# Lab notebook: a nanobody against a MarR family transcriptional regulator

Target, a MarR family winged helix-turn-helix transcriptional regulator from *Hoylesella nanceiensis* (possibly one domain of it): MTYEQLKLERQLCFRLYTASRLTTQTYEPFLKQLGITYTQYLVLLVLWEKDDQPINDIGKTLLLGINTISPLIKRMEAQGLVARHNSDKDKRQQLVYLTPKGKEMKEKAAKIPGYM

Starting binder, a nanobody: QVQLQESGGGLVQAGGSLRLSCAASGNISTIRYAGWYRQAPGKEREFVAGISDVSTNYADSVKGRFTISRDNAKNTVYLQMNSLKPEDTAVYYCAAPFAGSTRFYWGQGTQVTVSS

In silico complex, binder last:
């Protein structure tokens, strides 16, 4: 039985999904040249606007839970893009900030064609 | 202001070892992050190793051969380089942020030359 309300073309969520996929696919070749993934690029965008902020706040901005954002940050550390330190105000809180490589990446990323 | 001074570079045979030091002087409290970077002739500067309050990280090309450490009492960061290869030949720079800031100071560099 065919249900009109279940067709992909009638789903707002599917249209948003395909738009997001097309956008990320457009950026992938340029980000590959920079050696970063799209999700890593989003973390950098967050930090380029406000550096030195809690892991959880970065996750909140990107709508990512701790189980996703934490491994992502660890990988970016291993690439030398970011570093973590304990907060002076709350030593249980880890703050994330850009390394020189992470800061220099902003200038390289600014040369990406302006599709967005 | 704050100055970073690298030392310990020199000429060494392949398979040999060197220990680089990066001493911070001036009005700096505690080094939260320090990174070692290197630049070979005609190449871009690349990340080598980093140390923070919570982790150490290494470039893949040096993992297992280089060890970064620090002595907070002396405001000094070290890079122990073992099993050196000719491709490790470069000027090595250290970088560290200002206290309470994410801006970075850079040293003037120390030359490491590995002969075959």
């Amino acid at each position: 039985m065919t249900y009109e309300q279940l067709k992909l073309e009638r789903q707002l969520c599917f249209r948003l999904y395909t738009a997001s996929r097309l956008t990320t696919q457009t950026y992938e070749p340029f980000l590959k040249q920079l050696g970063i993934t799209y999700t890593q690029y989003l973390v950098l965008l967050v930090l380029w606007e406000k550096d030195d902020q809690p892991i959880n706040d970065i996750g909140k901005t990107l709508l990512l839970g701790i189980n996703t954002i934490s491994p992502l940050i660890k990988r970016m550390e291993a690439q030398g893009l970011v570093a973590r330190h304990n907060s002076d105000k709350d030593k249980r809180q880890q703050l994330v900030y850009l390394t020189p490589k992470g800061k220099e990446m902003k200038e390289k990323a600014a040369k990406i064609p302006g599709y967005m | 202001q704050v100055q970073l001074q690298e030392s310990g570079g020199g000429l060494v045979q392949a398979g040999g070892s060197l220990r680089l030091s990066c001493a911070a002087s001036g009005n700096i409290s505690t080094i939260r992050y320090a990174g070692w970077y290197r630049q070979a002739p005609g190449k871009e500067r690349e990340f080598v190793a980093g140390i923070s309050d919570v982790s150490t990280n290494y470039a893949d090309s040096v993992k297992g051969r280089f060890t970064i450490s620090r002595d907070n009492a002396k405001n000094t960061v070290y890079l122990q380089m073992n099993s050196l290869k000719p491709e490790d030949t470069a000027v090595y720079y250290c970088a560290a942020p200002f206290a309470g800031s994410t801006r970075f100071y850079w040293g003037q560099g120390t030359q490491v030359t590995v002969s075959s």

Proteins of this family bind DNA and control transcription. The site on the target combined helix residues (E77, A78, Q79, P100, K101, K103, E104, K108), strand residues (A83, R84, H85, N86, Q94, Y97, L98) and loop residues (G80, D88, T99). It therefore offered a mixture of greasy surface, aromatic surface and charge. Binder residues are counted sequentially along the chain, not by an antibody scheme.

Structures and binding changes alike came from computation; nothing here was measured. Each design was compared with the running best, which at first was the starting binder.

## 1. R32Y

Introduced into this binder, R32Y was predicted to be a setback for binding, and the running best was kept. R32, in CDR1, had packed against the target's H85, hydrogen-bonded to it and formed a salt bridge with the target's D88. The model could not place Y32 reliably, so its new contacts are unknown. A likely reason for the loss is charge: tyrosine cannot replace arginine's positive partner for D88.

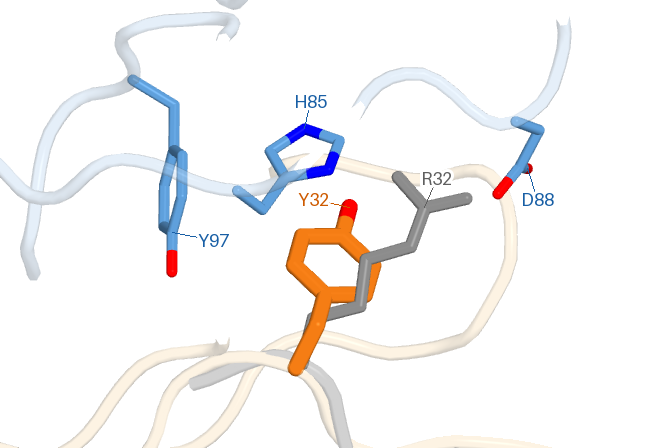
R32Y, with the old side chain in gray, the new one in orange and the target's H85, D88 and Y97 in blue. Here and below, any dashes link polar atoms that lie close in one sampled model; the description keeps to bonds found in a majority of the models.

## 2. Y33H

Taken on its own, Y33H was predicted to disfavor binding, so Y33 stayed. This CDR1 tyrosine had lain against the target's A83, Y97 and T99. The position of H33 was uncertain in the model. Histidine is aromatic too, but smaller and more polar, and it may have covered this largely greasy patch less well.

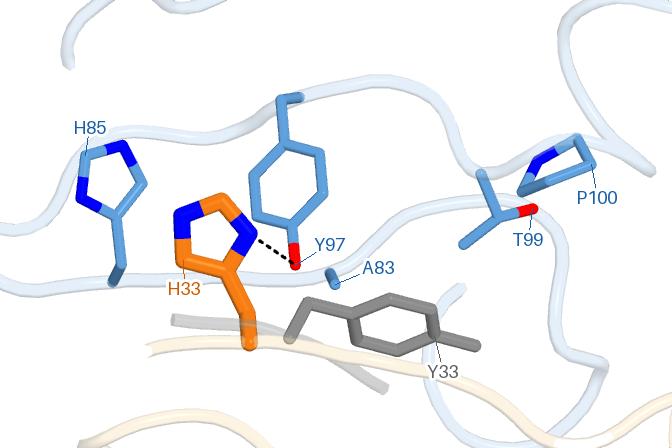
Y33H, shown with the target's A83, H85, Y97, T99 and P100.

## 3. N57Y

Computationally, the binder carrying N57Y was expected to bind unfavorably compared with the running best, and it was not carried forward. N57, in CDR2, had packed on the target's E77 and A78. No dependable position emerged for Y57. The much larger ring may have been hard to fit where a compact asparagine had sat.

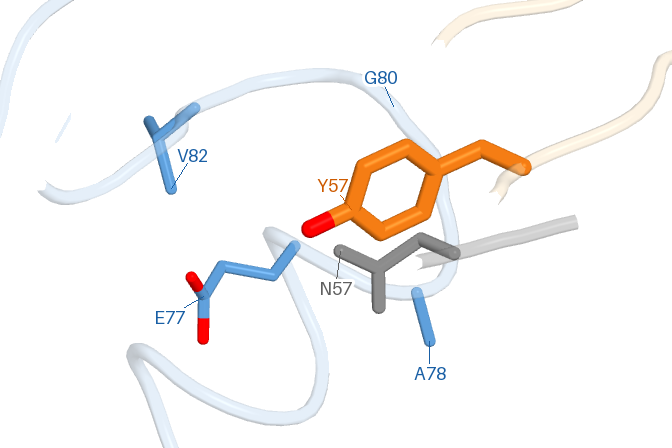
N57Y, shown with the target's E77, A78, G80 and V82.

## 4. D53Y + F104Q

The D53Y + F104Q substitutions were predicted to reduce affinity for the target, and both were dropped. D53, in CDR2, had only grazed the target's R84, H85 and N86. F104, in CDR3, had packed broadly on Y97, L98, T99, P100 and K103 of the target. Neither new side chain was placed with confidence. Losing the aromatic ring at 104 is a plausible cause, but the two replacements were never separated, so the blame cannot be divided.

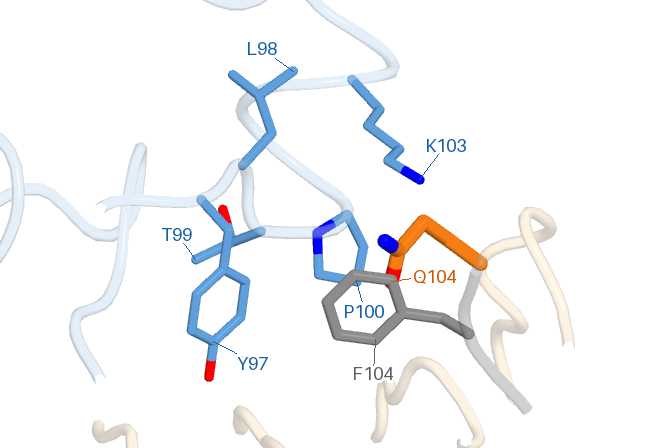
F104Q, shown with the target's Y97, L98, T99, P100 and K103.

## 5. V54L

Introduced into this binder, V54L was predicted to be a neutral change for binding, and the running best kept V54. In CDR2, both valine and leucine packed on the target's R84. Elsewhere, the salt bridge between the binder's R45 and the target's E104 disappeared from the model. The similar greasy character of the two side chains probably explains why so little changed.

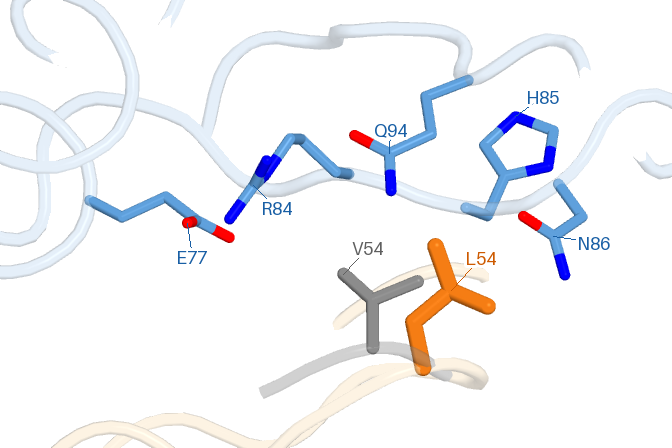
V54L, shown with the target's E77, R84, H85, N86 and Q94.

## 6. T102A

Taken on its own, T102A appeared binding-neutral in the predictions, and T102 was retained. This CDR3 threonine had packed on the target's D51. With alanine, that contact gave way to a hydrogen bond from the binder's own backbone to the target's K103. One modest contact seems to have been exchanged for another.

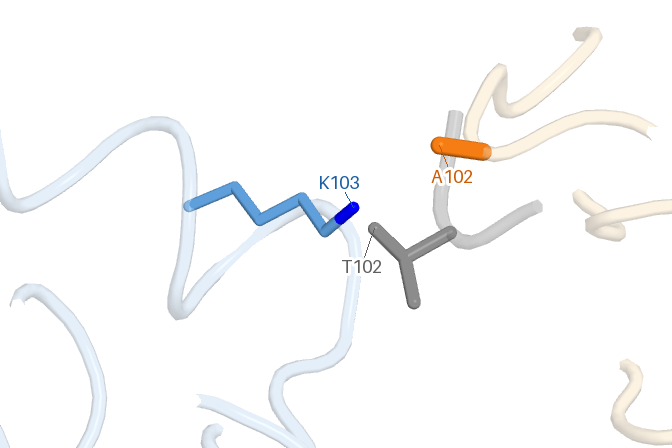
T102A, with the old binder laid onto the new pose and the target's K103 drawn.

## 7. S52Y

Computationally, the binder carrying S52Y was predicted to bind unfavorably compared with the running best, which was left unchanged. S52, in CDR2, had made only marginal contact with the target's E77 and R84. The model was unsure where Y52 went. A small serine may have suited this spot because it left room, which a bulky tyrosine would not.

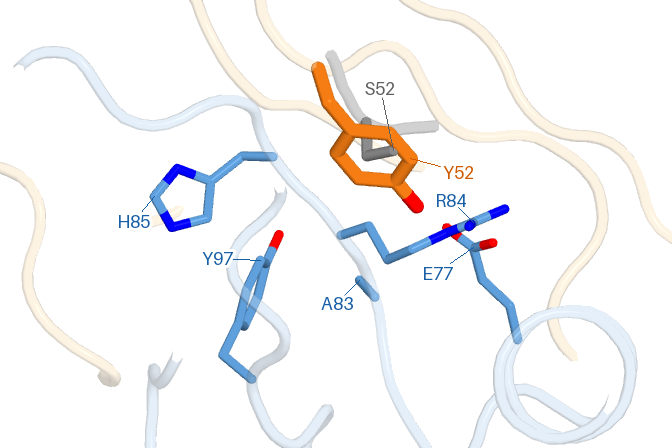
S52Y, shown with the target's E77, A83, R84, H85 and Y97.

## 8. T102K

The T102K replacement was predicted to reduce affinity for the target, and T102 stayed. The threonine packed on the target's D51, so a positive lysine might have seemed a good match for that acid. K102, however, had no trustworthy position. The target's K103 is also close by, and repulsion between like charges is one possible reason for the loss.

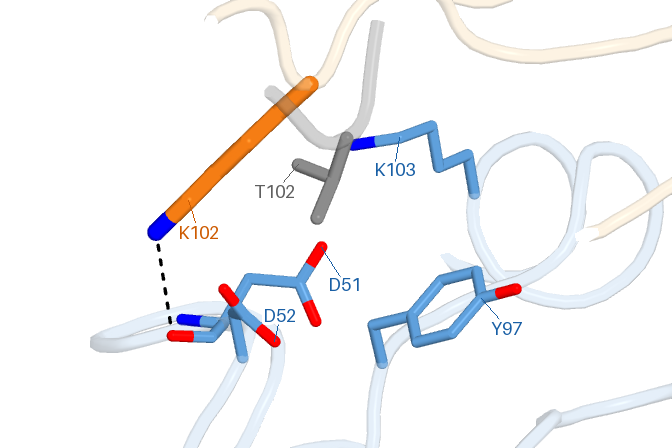
T102K, shown with the target's D51, D52, Y97 and K103.

## 9. F104Y

Introduced into this binder, F104Y was predicted to be an improvement for binding, and it became the running best. F104 had packed on the target's Y97, L98, T99, P100 and K103. Y104 still packed on T99, P100 and K103, and its side chain also hydrogen-bonded to the backbone of L98. The binder's N57 gained a side-chain hydrogen bond to the backbone of the target's A78. Tyrosine probably helped by adding a polar group while keeping an aromatic ring.

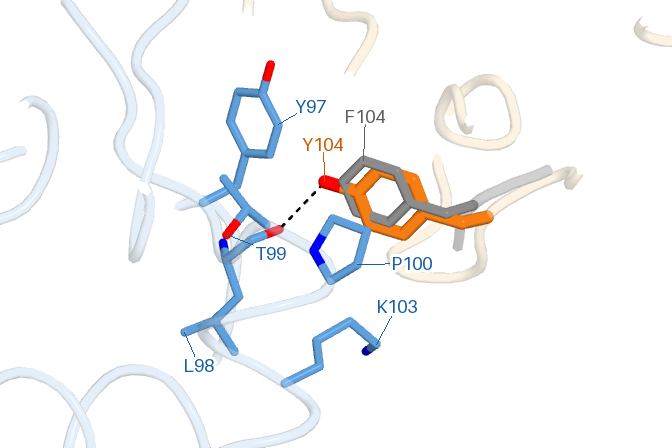
F104Y, shown with the target's Y97, L98, T99, P100 and K103.

## 10. Y104W

Taken on its own, Y104W was predicted to disfavor binding, and the running best kept Y104. Tryptophan retained the hydrogen bond to the backbone of the target's L98 and packed on Y97, T99 and P100, but contact with K103 was gone. The binder's P97 newly touched the target's Y97, while N57 lost its hydrogen bond to A78. The larger ring may have cost more in the surrounding fit than it gained.

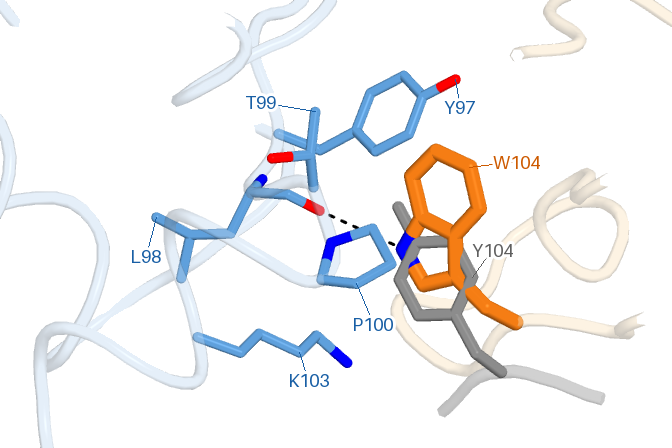
Y104W, shown with the target's Y97, L98, T99, P100 and K103.

## 11. D53Q + A95L

Computationally, the binder carrying D53Q + A95L was predicted to bind far less favorably than the running best, and neither replacement was kept. D53 had skimmed the target's R84 and H85 from CDR2; A95, in CDR3, had just reached P100. Both new side chains were poorly resolved in the model. Glutamine removed a negative charge near R84, and leucine added bulk by P100. Either could have hurt, and the pair does not show which did.

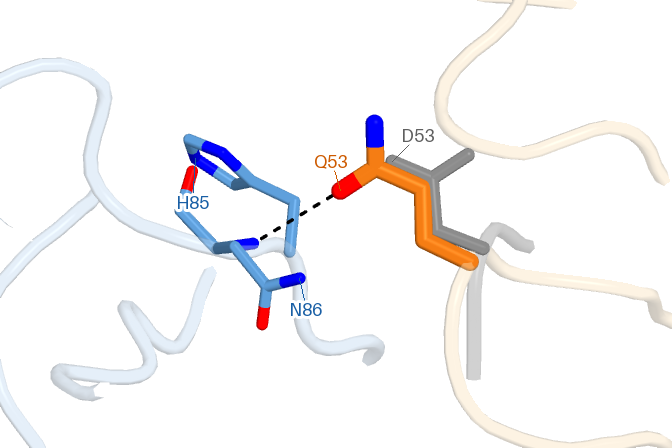
D53Q, shown with the target's H85 and N86.

## 12. V54L + S55A

The V54L + S55A substitutions were predicted to enhance affinity for the target, and the pair entered the running best. L54 packed on the target's R84, as V54 had, and also on Q94. At the neighboring CDR2 position, S55's hydrogen bond to the target's E77 was replaced by packing from A55. N57 lost its hydrogen bond to A78. Added greasy contact may explain the gain. V54L alone had been neutral in the starting binder, but S55A was never tested alone, so the credit belongs to the pair.

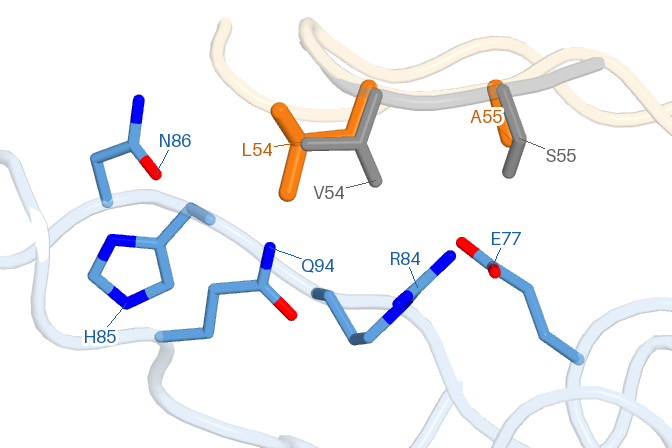
V54L + S55A, shown with the target's E77, R84, H85, N86 and Q94.

## 13. S29G

Introduced into this binder, S29G was predicted to be a neutral change for binding, and S29 was kept. Neither serine nor glycine at this CDR1 position made lasting contact with the target. That fits the flat result.

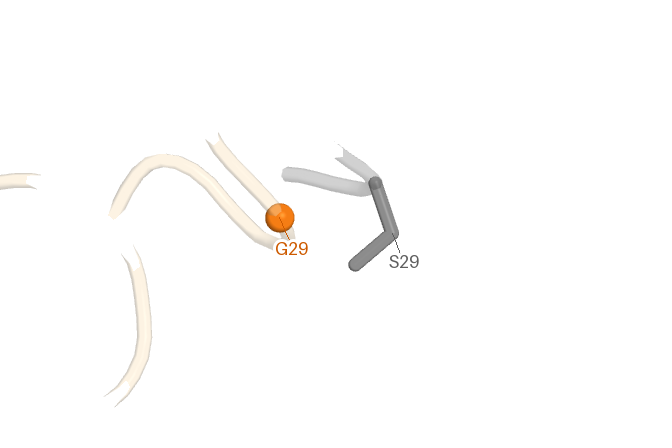
S29G, where no target residue is close enough to be drawn.

## 14. S52W + L54H

Taken together, S52W + L54H were predicted to disfavor binding strongly, and the running best stood. S52 had brushed the target's E77 and R84, while L54 had packed on R84 and Q94. Neither W52 nor H54 could be positioned with confidence. The large ring at 52 and the loss of a greasy side chain at 54 are both plausible causes, but they were not tested apart.

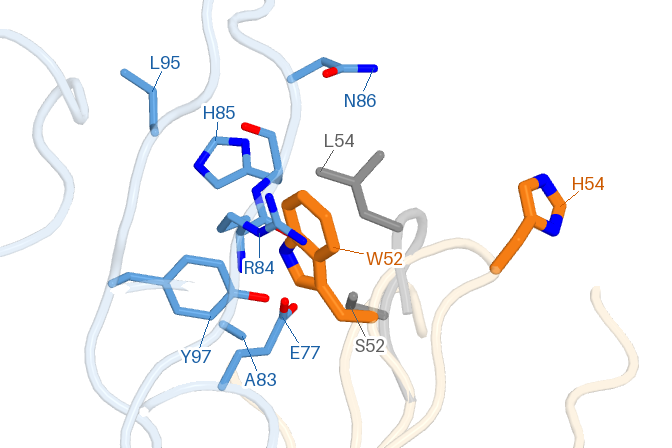
S52W + L54H, laid onto the earlier design's pose, with the target's E77, A83, R84, H85, N86, L95 and Y97.

## 15. P97L

Computationally, the binder carrying P97L was predicted to bind far more favorably than the running best, and it took over that place. P97, in CDR3, had held no steady contact with the target. L97 packed on the target's Y97, and the binder's Y33 added contact with P100. T102 lost its contact with D51. A greasy side chain meeting an aromatic one is the likeliest source of the gain.

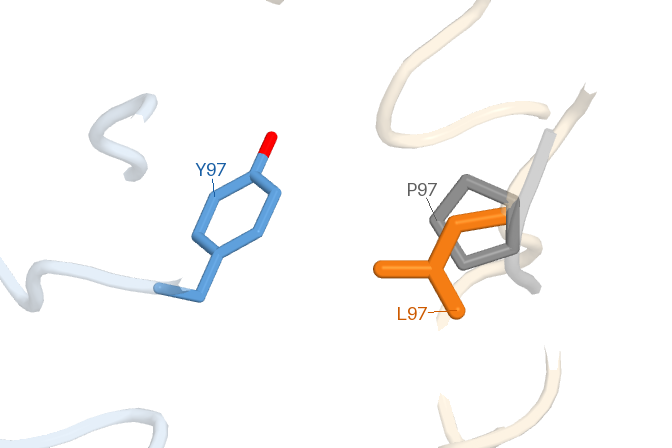
P97L, shown with the target's Y97.

## 16. N57G + Y104Q

The N57G + Y104Q substitutions were predicted to reduce affinity for the target, and both were set aside. N57 had packed on the target's E77 and A78, with its side chain hydrogen-bonded to the backbone of E77; G57 scarcely touched either residue. Y104 had held L98, T99, P100 and K103, whereas Q104 packed only on P100. New contacts from F47 to Q79, and from A95 and L97 to P100, did not make up the difference. Lost side-chain contact probably mattered, though the share of each position is unknown.

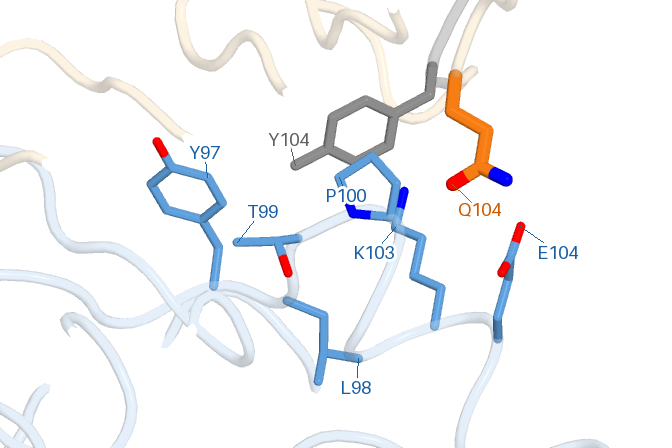
Y104Q, shown with the target's Y97, L98, T99, P100, K103 and E104.

## 17. S101L

Introduced into this binder, S101L was predicted to be neutral for binding, and S101 remained. This CDR3 position had no steady contact with the target before or after the replacement. The added greasy bulk apparently found nothing to pack against.

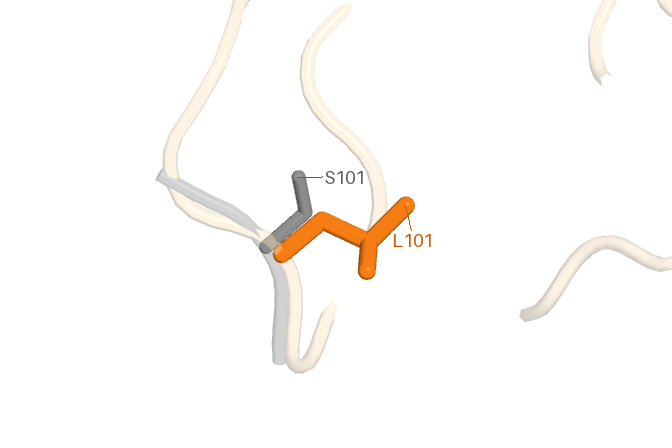
S101L, where no target residue is close enough to be drawn.

## 18. N57K

Taken on its own, N57K was predicted to disfavor binding strongly, and N57 was kept. K57 still packed on the target's E77, but contact with A78 and the hydrogen bond to E77's backbone were gone. The binder's F47 also lost contact with K101. Lysine's opposite charge to E77 evidently did not compensate in the model, perhaps because asparagine's compact polar group suited the spot better.

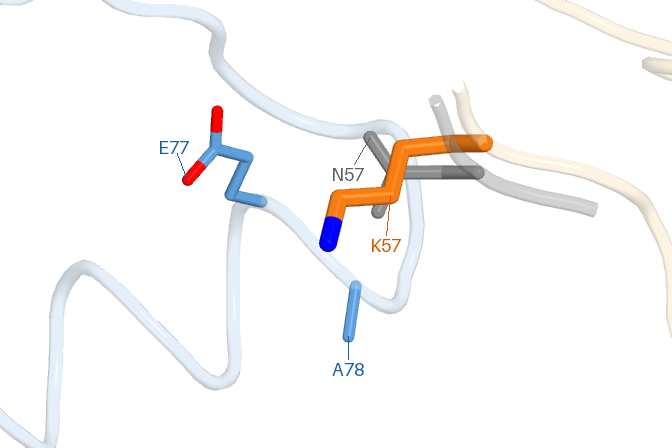
N57K, shown with the target's E77 and A78.

## The overall best

The overall best was the design reached with P97L, carrying F104Y, V54L, S55A and P97L together. It was predicted to bind far better than the starting binder.

Final binder: QVQLQESGGGLVQAGGSLRLSCAASGNISTIRYAGWYRQAPGKEREFVAGISDLATNYADSVKGRFTISRDNAKNTVYLQMNSLKPEDTAVYYCAALFAGSTRYYWGQGTQVTVSS

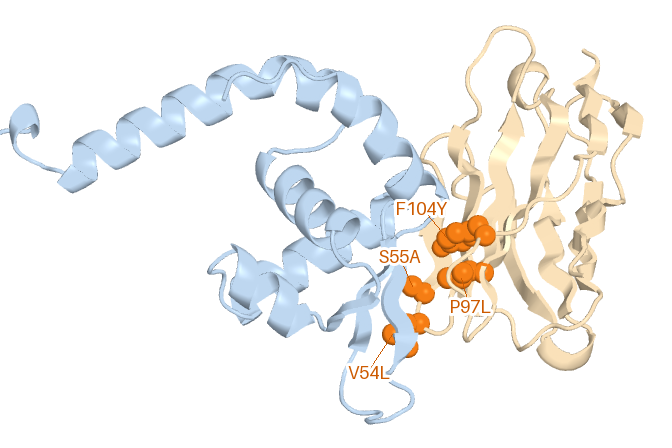
The whole final complex, with the target in pale blue, the binder in pale orange and the side chains that differ from the start as orange spheres.

## What this target wants from a binder

The predictions favor a binder that covers the target's Y97 to K103 stretch with aromatic and greasy side chains. Position 104 did best as tyrosine, which pairs ring contact with a hydrogen bond to L98's backbone; phenylalanine and tryptophan ranked lower, and glutamine fared poorly only in paired replacements. Leucine at 97 suits the target's Y97, and Y33 is worth keeping over histidine.

In CDR2, position 57 favors asparagine, compact and polar, beside E77 and A78; tyrosine and lysine both lost ground. Leucine at 54 with alanine at 55 worked as a pair. Position 52 seems to want a small residue, though the evidence against tryptophan is shared with L54H. Keeping D53 is prudent, but its replacements were never tested alone.

At the edges, R32 is favored over tyrosine near H85 and D88. Position 102 tolerated alanine but not lysine. Positions 29 and 101 offered little leverage, since neither reached the target. Above all, the predictions advise against forcing bulk into CDR2 or giving up the aromatic ring at 104.